The target is the bacterial XisI protein.

Target sequence: MDKLLKYKTLVKEVLASYARQGAVEPDSKEHLETQLLFDDTNLHYQVLRIGWQGIQNTFSVIFHIDIKDGKIWVQRNISDYDIIGDLEAKGIPKEDIVLAFYSPKMRPYTGYAEA

Starting minibinder sequence: MSEKGITKERVQRVLLGGSFFNPDILENIKKMSDEDFEDFLKEEVSRMGDPASVLAEYVRSPEDLQLLKELTESLIKSILDKYKRYKASQ

Predicted complex (target, then binder):
């Protein structure tokens, strides 16, 4: 399996696994859902939490990952779950992961790829 | 098995993004210049944002909302203090 196909597969696997764990209970009165938006053409992968709890509207991008230049760019990461640890557990090395939610100035301190 | 409600642990995990998903930056805080460390703190505050967008499904009452606000403020201070202690541990 070539690297791009491998990384597309692993990223989708990790994000879909997260979405399954976060599903709202079937008998809940809440109108929230978790959506997966996967663009295999432009290599953008998102998990969104969308809906209503009473008068509270939720529209939140929980994760956004791009694949570019042979690497996994984690652009948004706002959850109580270690999605980056899951990527590494799938065999993606730190040098192929960019913590893009840190500025370029801070990335040298992350222990992951700068770009 | 209540999976609902605002708790200190749940808020902390959101603020830290899984509490330790970037352990290398904690170890590298000691190597930052004072300027880089100040910028790091600013980025962390900005990133922590308001966890209400992530934890909205756990807010069941005005009391839950108030608790979320109080925990968020307290935990942000605690997290920043932890980073400052790491910086000073040289």
């Amino acid at each position: 399996m070539d690297k791009l196909l491998k990384y597309k597969t692993l990223v989708k696997e990790v994000l879909a696994s997260y979405a399954r764990q976060g599903a709202v209970e079937p008998d809940s009165k809440e109108h929230l859902e978790t959506q997966l938006l996967f663009d295999d053409t432009n290599l953008h992968y998102q998990v969104l939490r969308i809906g209503w709890q009473g008068i509270q509207n939720t529209f939140s991008v929980i994760f956004h990952i791009d694949i570019k230049d042979g690497k996994i760019w984690v652009q948004r990461n706002i959850s109580d779950y270690d999605i980056i640890g899951d990527l590494e557990a799938k065999g993606i090395p730190k040098e192929d992961i960019v913590l893009a939610f840190y500025s370029p100035k801070m990335r040298p301190y992350t222990g992951y790829a700068e770009a | 098995m209540s999976e609902k409600g605002i708790t200190k642990e749940r808020v902390q995990r959101v603020l830290l993004g899984g509490s330790f998903f970037n352990p290398d930056i904690l170890e590298n805080i000691k190597k930052m210049s004072d300027e880089d460390f100040e910028d790091f703190l600013k980025e962390e505050v900005s990133r922590m944002g308001d966890p209400a967008s992530v934890l909205a499904e756990y807010v069941r009452s005005p009391e839950d909302l108030q608790l979320l606000k109080e925990l968020t403020e307290s935990l942000i201070k605690s997290i920043l203090d932890k980073y400052k202690r790491y910086k000073a541990s040289q």

None of these binders has been made or tested, and every structure and effect on binding is a computed prediction.

## Mutant 1

Binder asparagine 22 and serine 53 are both mutated to glycine. Asn22, in a loop, grazes target Leu99, Thr110 and Tyr112, while Ser53, in helix 3, grazes target Thr58 and Ser60. Predicted affinity is far lower, and the starting design remains the parent. The mutant cannot be placed reliably on the target, possibly because the glycines loosen the backbone.

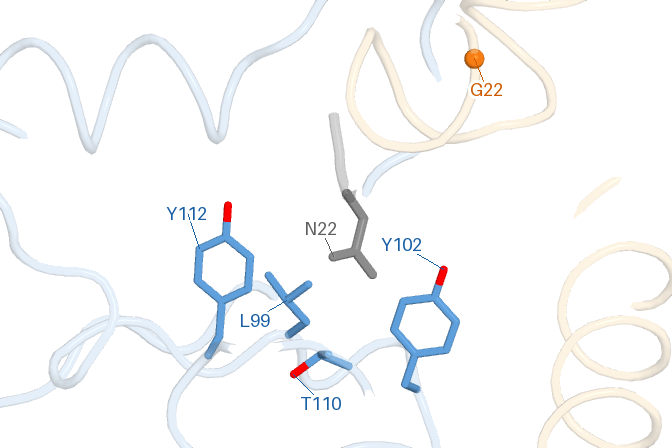
Asparagine 22 to glycine is overlaid on the parent's pose, with the old residue gray, the new one orange, and target Leu99, Tyr102, Thr110 and Tyr112 blue. These views use one predicted model apiece and draw its polar contacts as dashes; the discussion ignores those that don't recur across predictions.

## Mutant 2

The mutation is tyrosine 58 to histidine, at a helix 3 position that brushes target Gln53. Predicted affinity is essentially unchanged, and the parent is kept. His58 only skims target Asp80, suggesting that neither ring contributes much to the interface.

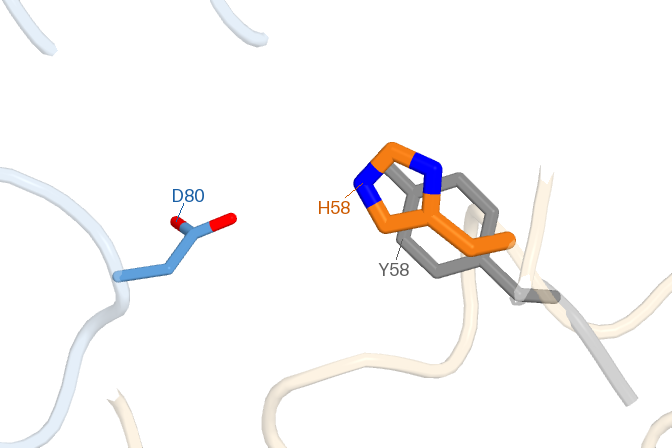
Tyrosine 58 to histidine is shown with target Asp80.

## Mutant 3

Asparagine 28 to threonine replaces a helix 2 residue that rests against target Tyr109 and hydrogen-bonds to its backbone. The mutant underperforms in silico and is dropped. Its binding mode is uncertain, but the shorter, branched threonine probably cannot reach the backbone as the asparagine amide does.

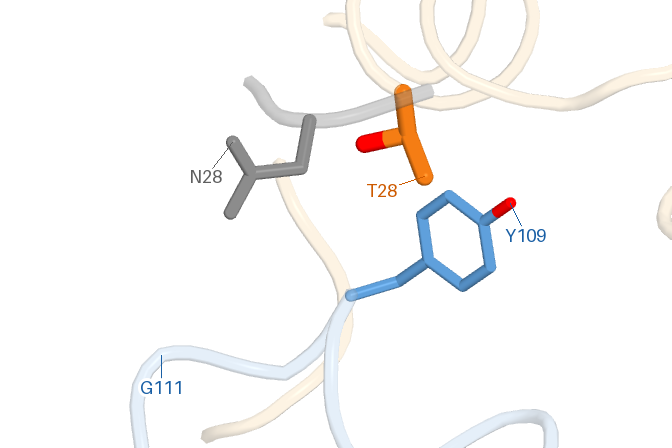
Asparagine 28 to threonine appears beside target Tyr109 and Gly111.

## Mutant 4

Leucine 16 to phenylalanine is combined with valine 54 to alanine. Leu16, in helix 1, has no lasting target contact, whereas Val54, in helix 3, lies against target Ile78. The pair is predicted to stabilize the complex, and this mutant becomes the parent.

Ala54 still meets Ile78, and Phe16 stays off the interface. Binder Ser19 gains a backbone hydrogen bond to target Tyr102 and binder Phe21 reaches target Tyr81, while binder Asp24 eases away from target Gly111. The helices may settle differently against the target, though neither mutation can be credited alone.

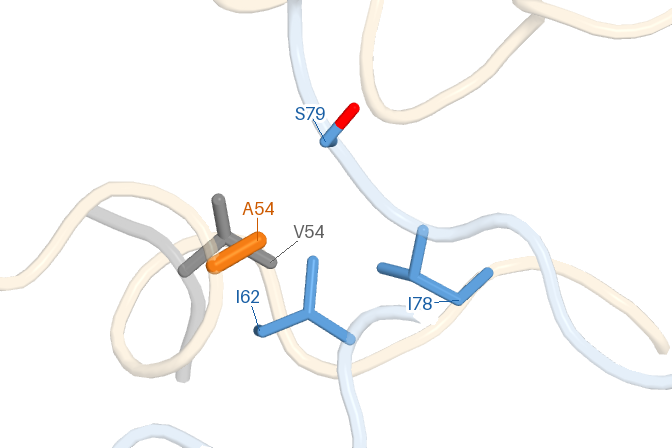
Valine 54 to alanine is shown among target Ile62, Ile78 and Ser79.

## Mutant 5

Aspartate 36 to methionine alters a helix 3 residue that forms a salt bridge with target Lys105, hydrogen-bonds to target Tyr109 and touches target Met106. The mutant ranks lower, so Asp36 stays. Methionine lies against the same residues without the polar bonds, and binder Phe21 loses its packing against target Tyr81 and Asp82. The site appears to need the carboxylate as well as a close fit.

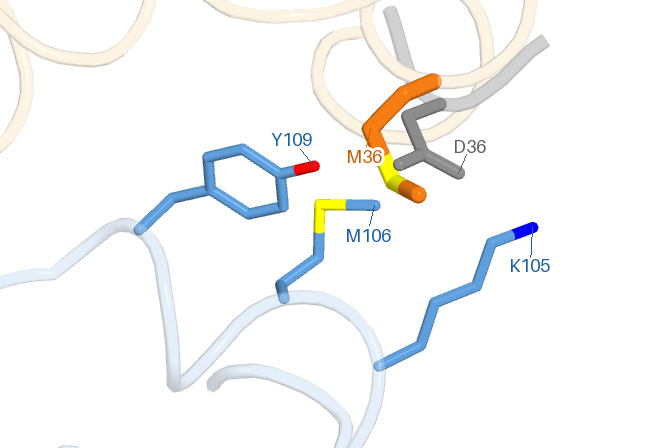
Target Lys105, Met106 and Tyr109 surround the mutation of aspartate 36 to methionine.

## Mutant 6

Phenylalanine 21 to leucine removes a helix 1 ring that lies across target Asp80, Tyr81 and Asp82. Predicted affinity is lower, and the parent is retained. Leu21 makes no persistent target contact, and the bond from binder Ser19 to target Tyr102 disappears. Although hydrophobic, leucine likely lacks the reach and flat face to cover this stretch.

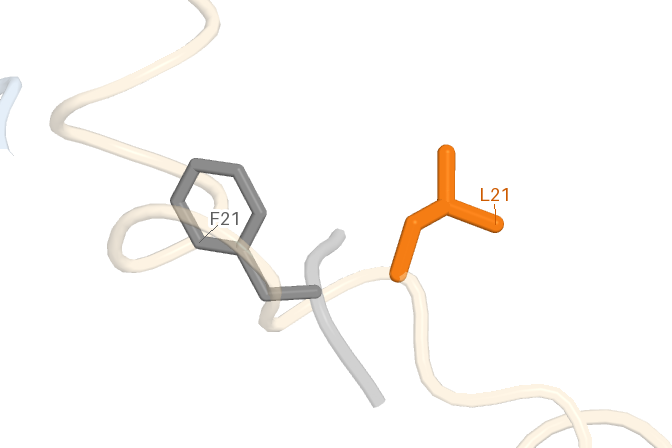
Phenylalanine 21 to leucine is shown with the parent overlaid on the mutant's pose and no target residue in drawing range.

## Mutant 7

This mutant carries arginine 13 to leucine in helix 1 and alanine 52 to threonine in helix 3. Arg13 leans on target Asp80, and Ala52 grazes target Gln56. It ranks far lower and is discarded. Both new residues keep those contacts, but binder Arg10 loses its salt bridge to Asp80. Removing a positive charge near that acid may be costly, although Thr52 could also contribute.

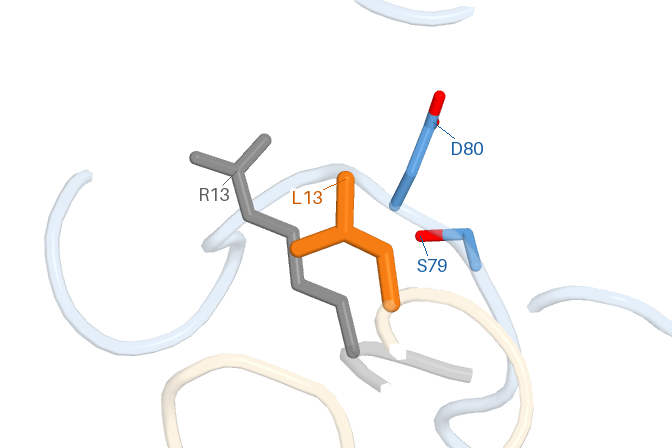
Arginine 13 to leucine is shown beside target Ser79 and Asp80.

## Mutant 8

Asparagine 28 to valine changes the binder residue that contacts target Tyr109 and bonds to its backbone. The mutation is predicted to destabilize the complex greatly and is not kept. No dependable pose emerges. Valine cannot form a side-chain hydrogen bond and shares threonine's short, branched shape, so both results suggest a need for the amide's reach and geometry.

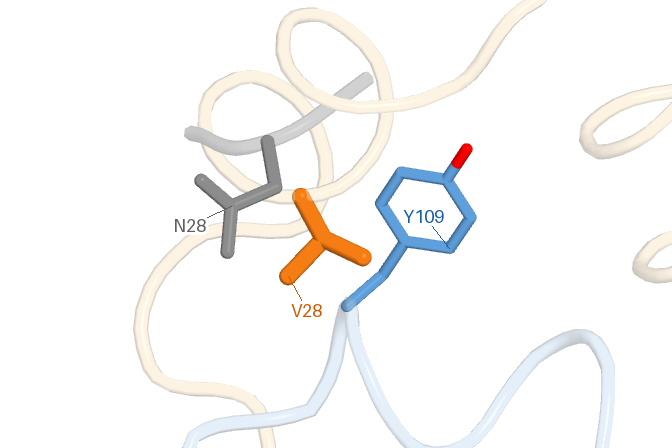
Asparagine 28 to valine is overlaid on the parent's pose next to target Tyr109.

## Mutant 9

Helix 3 receives proline 51 to serine and serine 53 to glutamate. Pro51 has no consistent target contact, and Ser53 only skims target Arg49, Thr58 and Ser60. The mutant outperforms the parent in silico, and both mutations are carried forward.

Glu53 forms a salt bridge with target Arg76 and a hydrogen bond to target Ser60, and both new residues rest against target Ile78. Nearby, the backbone bond of binder Ala56 moves from target Gln53 to Gln56. The longer, acidic glutamate plausibly reaches partners that serine cannot, while losing proline may relax the helix. Their contributions are not separated.

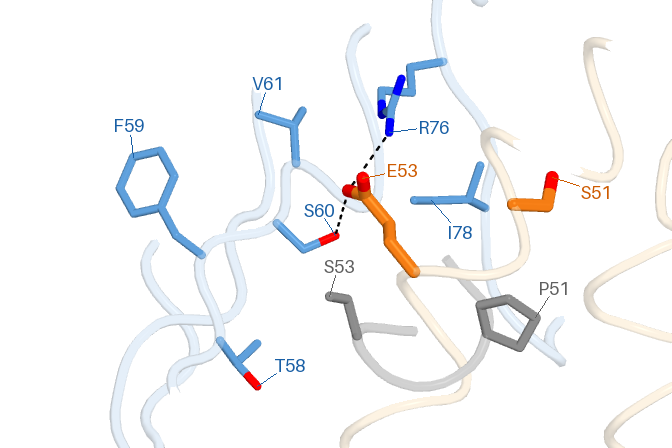
Serine 53 to glutamate and proline 51 to serine appear with target Ser60, Arg76, Ile78 and their neighbors.

## Mutant 10

Phenylalanine 21 to leucine is paired with alanine 56 to leucine. In the parent, Phe21 covers target Tyr81 and Asp82, and Ala56 in helix 3 makes a backbone hydrogen bond to target Gln56. Predicted affinity is much lower, and neither mutation is kept. The binder shifts, Leu21 disengages, and Leu56 merely brushes Gln56. Added bulk at position 56 may compound the loss of the ring.

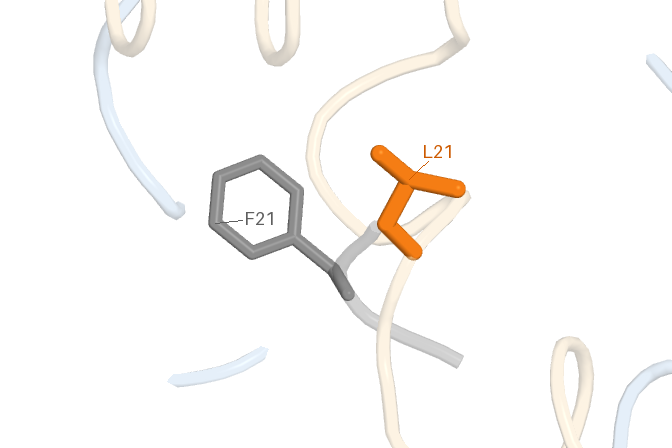
Phenylalanine 21 to leucine is drawn with the parent superimposed on the new pose and no target residue near enough to include.

## Mutant 11

The mutations are phenylalanine 21 to histidine and glutamate 53 to glutamine. Phe21 contacts target Tyr81 and Asp82, while Glu53 engages target Ser60, Arg76 and Ile78. This mutant underperforms by a wide margin in silico and is dropped. His21 retains only Asp82, and Gln53 just grazes target Phe59. A neutral amide cannot replace the salt bridge, which probably explains part of the decline.

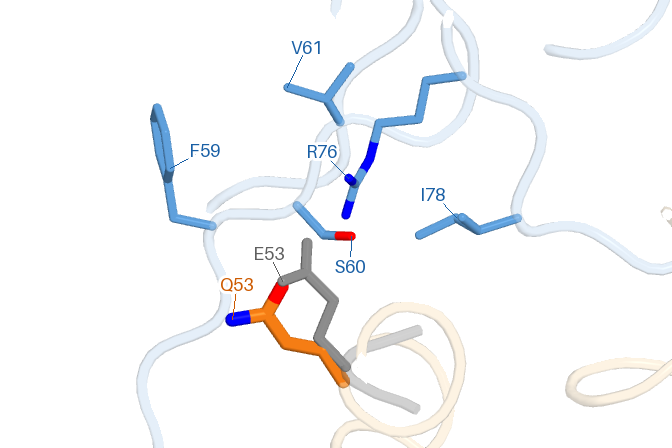
Glutamate 53 to glutamine is shown near target Phe59, Ser60, Arg76 and Ile78.

## Mutant 12

Arginine 13 to lysine accompanies alanine 56 to leucine. Arg13 sits against target Asp80, and Ala56 has a backbone bond to target Gln56. The combination ranks lower, leaving the parent in place. Lys13 preserves the Asp80 contact, but Leu56 lacks the backbone bond, and binder Glu53 loses its bonds to target Ser60 and Arg76. The losses cluster in helix 3, which tentatively implicates the leucine.

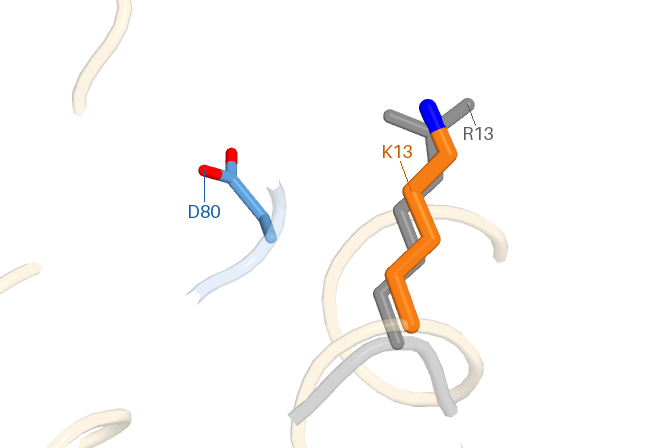
Arginine 13 to lysine appears next to target Asp80.

## Mutant 13

Arginine 13 to histidine is combined with glutamate 43 to glutamine. Arg13 touches target Asp80, while Glu43 in helix 3 hydrogen-bonds to the backbone and side chain of target Ser103 and touches target Met106. Predicted affinity is lower, and the parent stands.

His13 still meets Asp80, and Gln43 keeps the Ser103 bonds but leaves Met106. Binder Arg10 loses its salt bridge to Asp80, and binder Val14 lifts off target Ser79 and Asp80. Either loss of charge could be responsible.

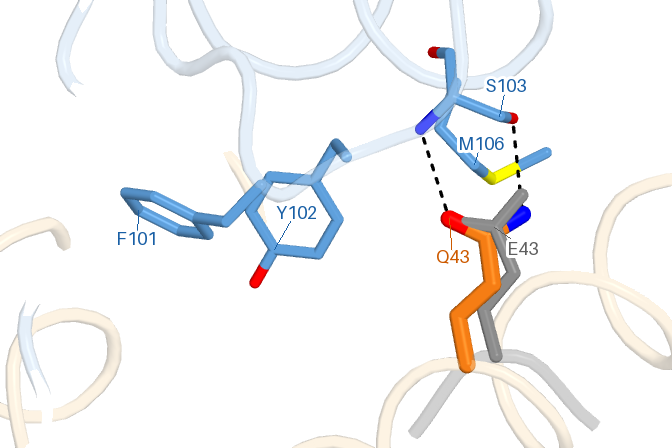
Glutamate 43 to glutamine is shown with target Phe101, Tyr102, Ser103 and Met106.

## Mutant 14

This mutant has phenylalanine 21 to lysine and valine 59 to serine. Phe21 lies on target Tyr81 and Asp82, and Val59, in a loop, brushes target Gln56. The pair is predicted to destabilize the complex severely and is discarded.

Lys21 forms a salt bridge with Asp82 but gives up Tyr81, and Ser59 grazes target Gln53. The binder moves, and its Glu53 loses the bonds to target Ser60 and Arg76. New charge pairing apparently does not make up for the disturbed fit.

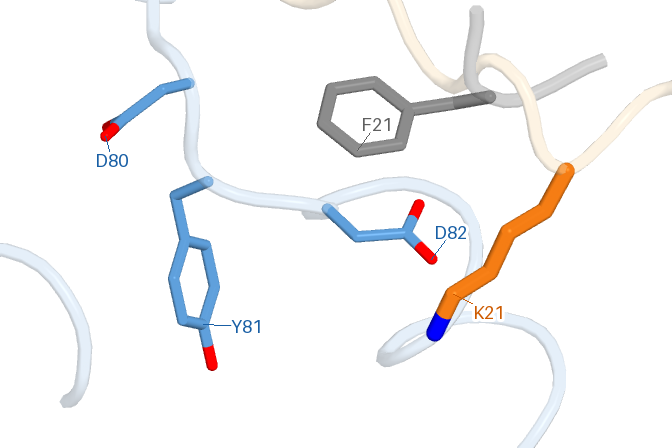
Phenylalanine 21 to lysine appears alongside target Asp80, Tyr81 and Asp82.

## Mutant 15

Glutamate 3 to lysine is paired with phenylalanine 40 to tyrosine. Glu3, near the binder's N-terminus, skims target Glu25, and Phe40 in helix 3 presses against target Met106. The mutant ranks far below the parent and is not kept. Lys3 has no lasting contact and Tyr40 still meets Met106, yet binder Ser51, Ala56 and Glu57 lose contacts. The added hydroxyl may suit its nonpolar neighbor poorly, but the local contacts do not explain so large a drop.

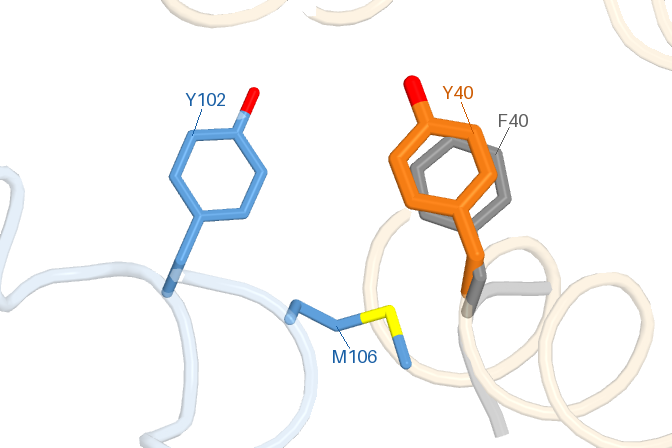
Phenylalanine 40 to tyrosine is shown with target Tyr102 and Met106.

## Mutant 16

Helix 3 takes aspartate 36 to glutamine and glutamate 43 to arginine. Asp36 bonds to target Lys105 and Tyr109, Glu43 bonds to target Ser103, and both touch target Met106. Predicted affinity is far lower, so both acids stay. The mutant has no reliable placement. Removing negative charges and adding a positive one near Lys105 probably spoils the electrostatic match.

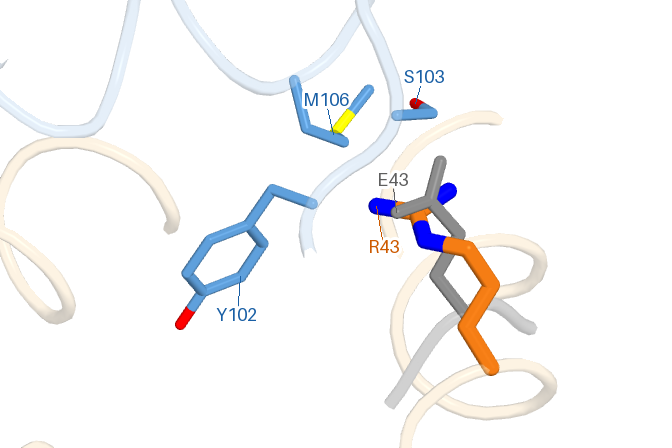
Glutamate 43 to arginine is overlaid on the parent's pose near target Tyr102, Ser103 and Met106.

## Mutant 17

The mutations are aspartate 24 to glutamate and alanine 54 to aspartate. Asp24, in helix 2, lightly contacts target Lys94 and Tyr109 through Gly111, while Ala54 rests on target Ile78. In silico the mutant greatly underperforms, and the parent is retained. Glu24 settles against Gly111, but Asp54 only grazes Ile78 and target Ser60. Placing a charge against isoleucine is a likely penalty, although it is not tested alone.

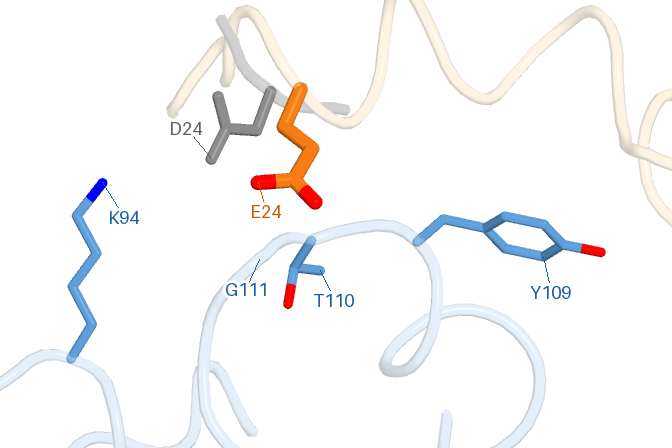
Aspartate 24 to glutamate is shown with target Lys94, Tyr109, Thr110 and Gly111.

## Mutant 18

Arginine 13 to lysine is made alone, at the binder position that leans on target Asp80. Predicted affinity is higher, and the mutant becomes the parent. Lys13 keeps the contact, and binder Phe21 now reaches Asp80 too. Lysine may supply the same charge with less crowding. Mutant 12 differs from this one only by Leu56, which identifies that leucine as its liability.

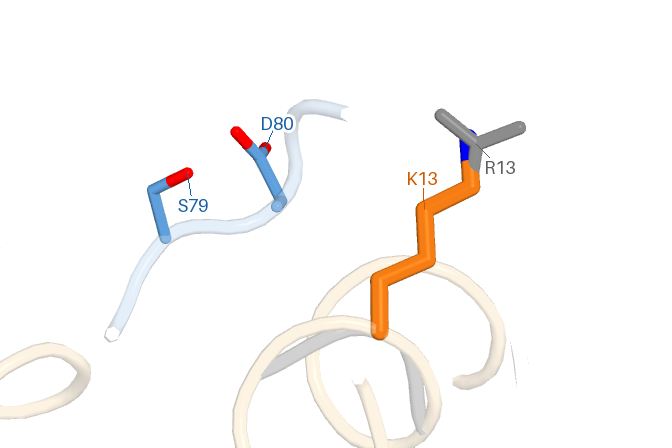
Target Ser79 and Asp80 are drawn beside the mutation of arginine 13 to lysine.

## Mutant 19

Phenylalanine 21 to leucine is introduced into the Lys13 parent, where the ring spans target Asp80, Tyr81 and Asp82. The mutant ranks lower and is dropped. Leu21 again finds no stable contact, and salt bridges from binder Arg10 to target Asp80 and binder Glu35 to target Lys105 are lost. As in mutant 6, the ring appears to help seat the binder.

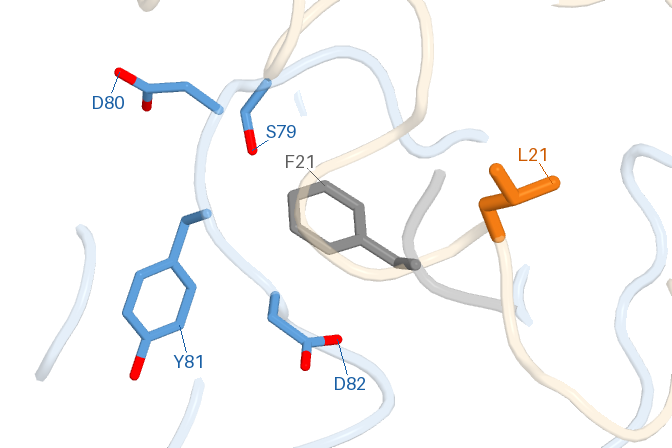
Phenylalanine 21 to leucine is shown with target Ser79, Asp80, Tyr81 and Asp82.

## Final design and target preferences

The best design is mutant 18, whose predicted affinity is far higher than that of the starting design. It carries arginine 13 to lysine, leucine 16 to phenylalanine, proline 51 to serine, serine 53 to glutamate and valine 54 to alanine, and its interface is modelled with confidence.

Final sequence: MSEKGITKERVQKVLFGGSFFNPDILENIKKMSDEDFEDFLKEEVSRMGDSAEALAEYVRSPEDLQLLKELTESLIKSILDKYKRYKASQ

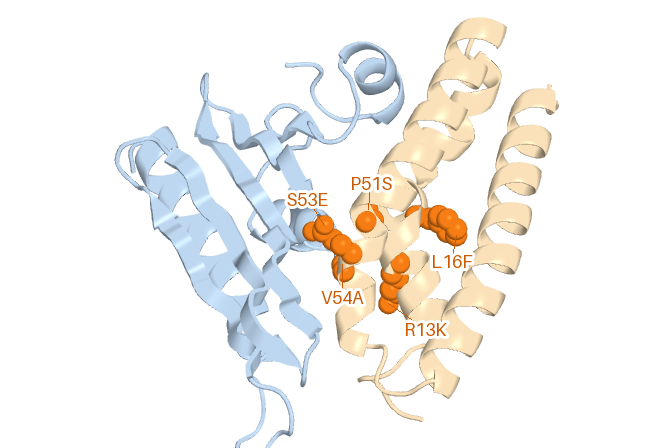
The final complex shows the target in pale blue and the binder in pale orange, with side chains that differ from the start as orange spheres.

Along target Ser79 to Asp82, the predictions favor phenylalanine at binder position 21 and lysine at 13, supported by binder Arg10 and Val14. Around target Ser103 to Tyr109, they favor asparagine at binder position 28 for its bond to the target backbone, and aspartate at 36 opposite target Lys105. Binder Ile25 and Phe40 add nonpolar packing there, and Glu35, Asp39 and Glu43 complete an acidic face, though none of these is tested alone.

Near target Arg76 and Ile78, the predictions favor glutamate at binder position 53 and small, uncharged residues at 51 and 54, on the evidence of paired mutations. Just beyond, they prefer alanine to the bulkier leucine at binder position 56, next to the salt bridge from binder Glu57 to target Arg49.

The predictions argue against leucine at binder position 21, short branched residues at 28 and loss of the acid at 36. Less directly, they also disfavor glycines at 22 and 53, neutral residues at 13 or 53, and a charge at 54.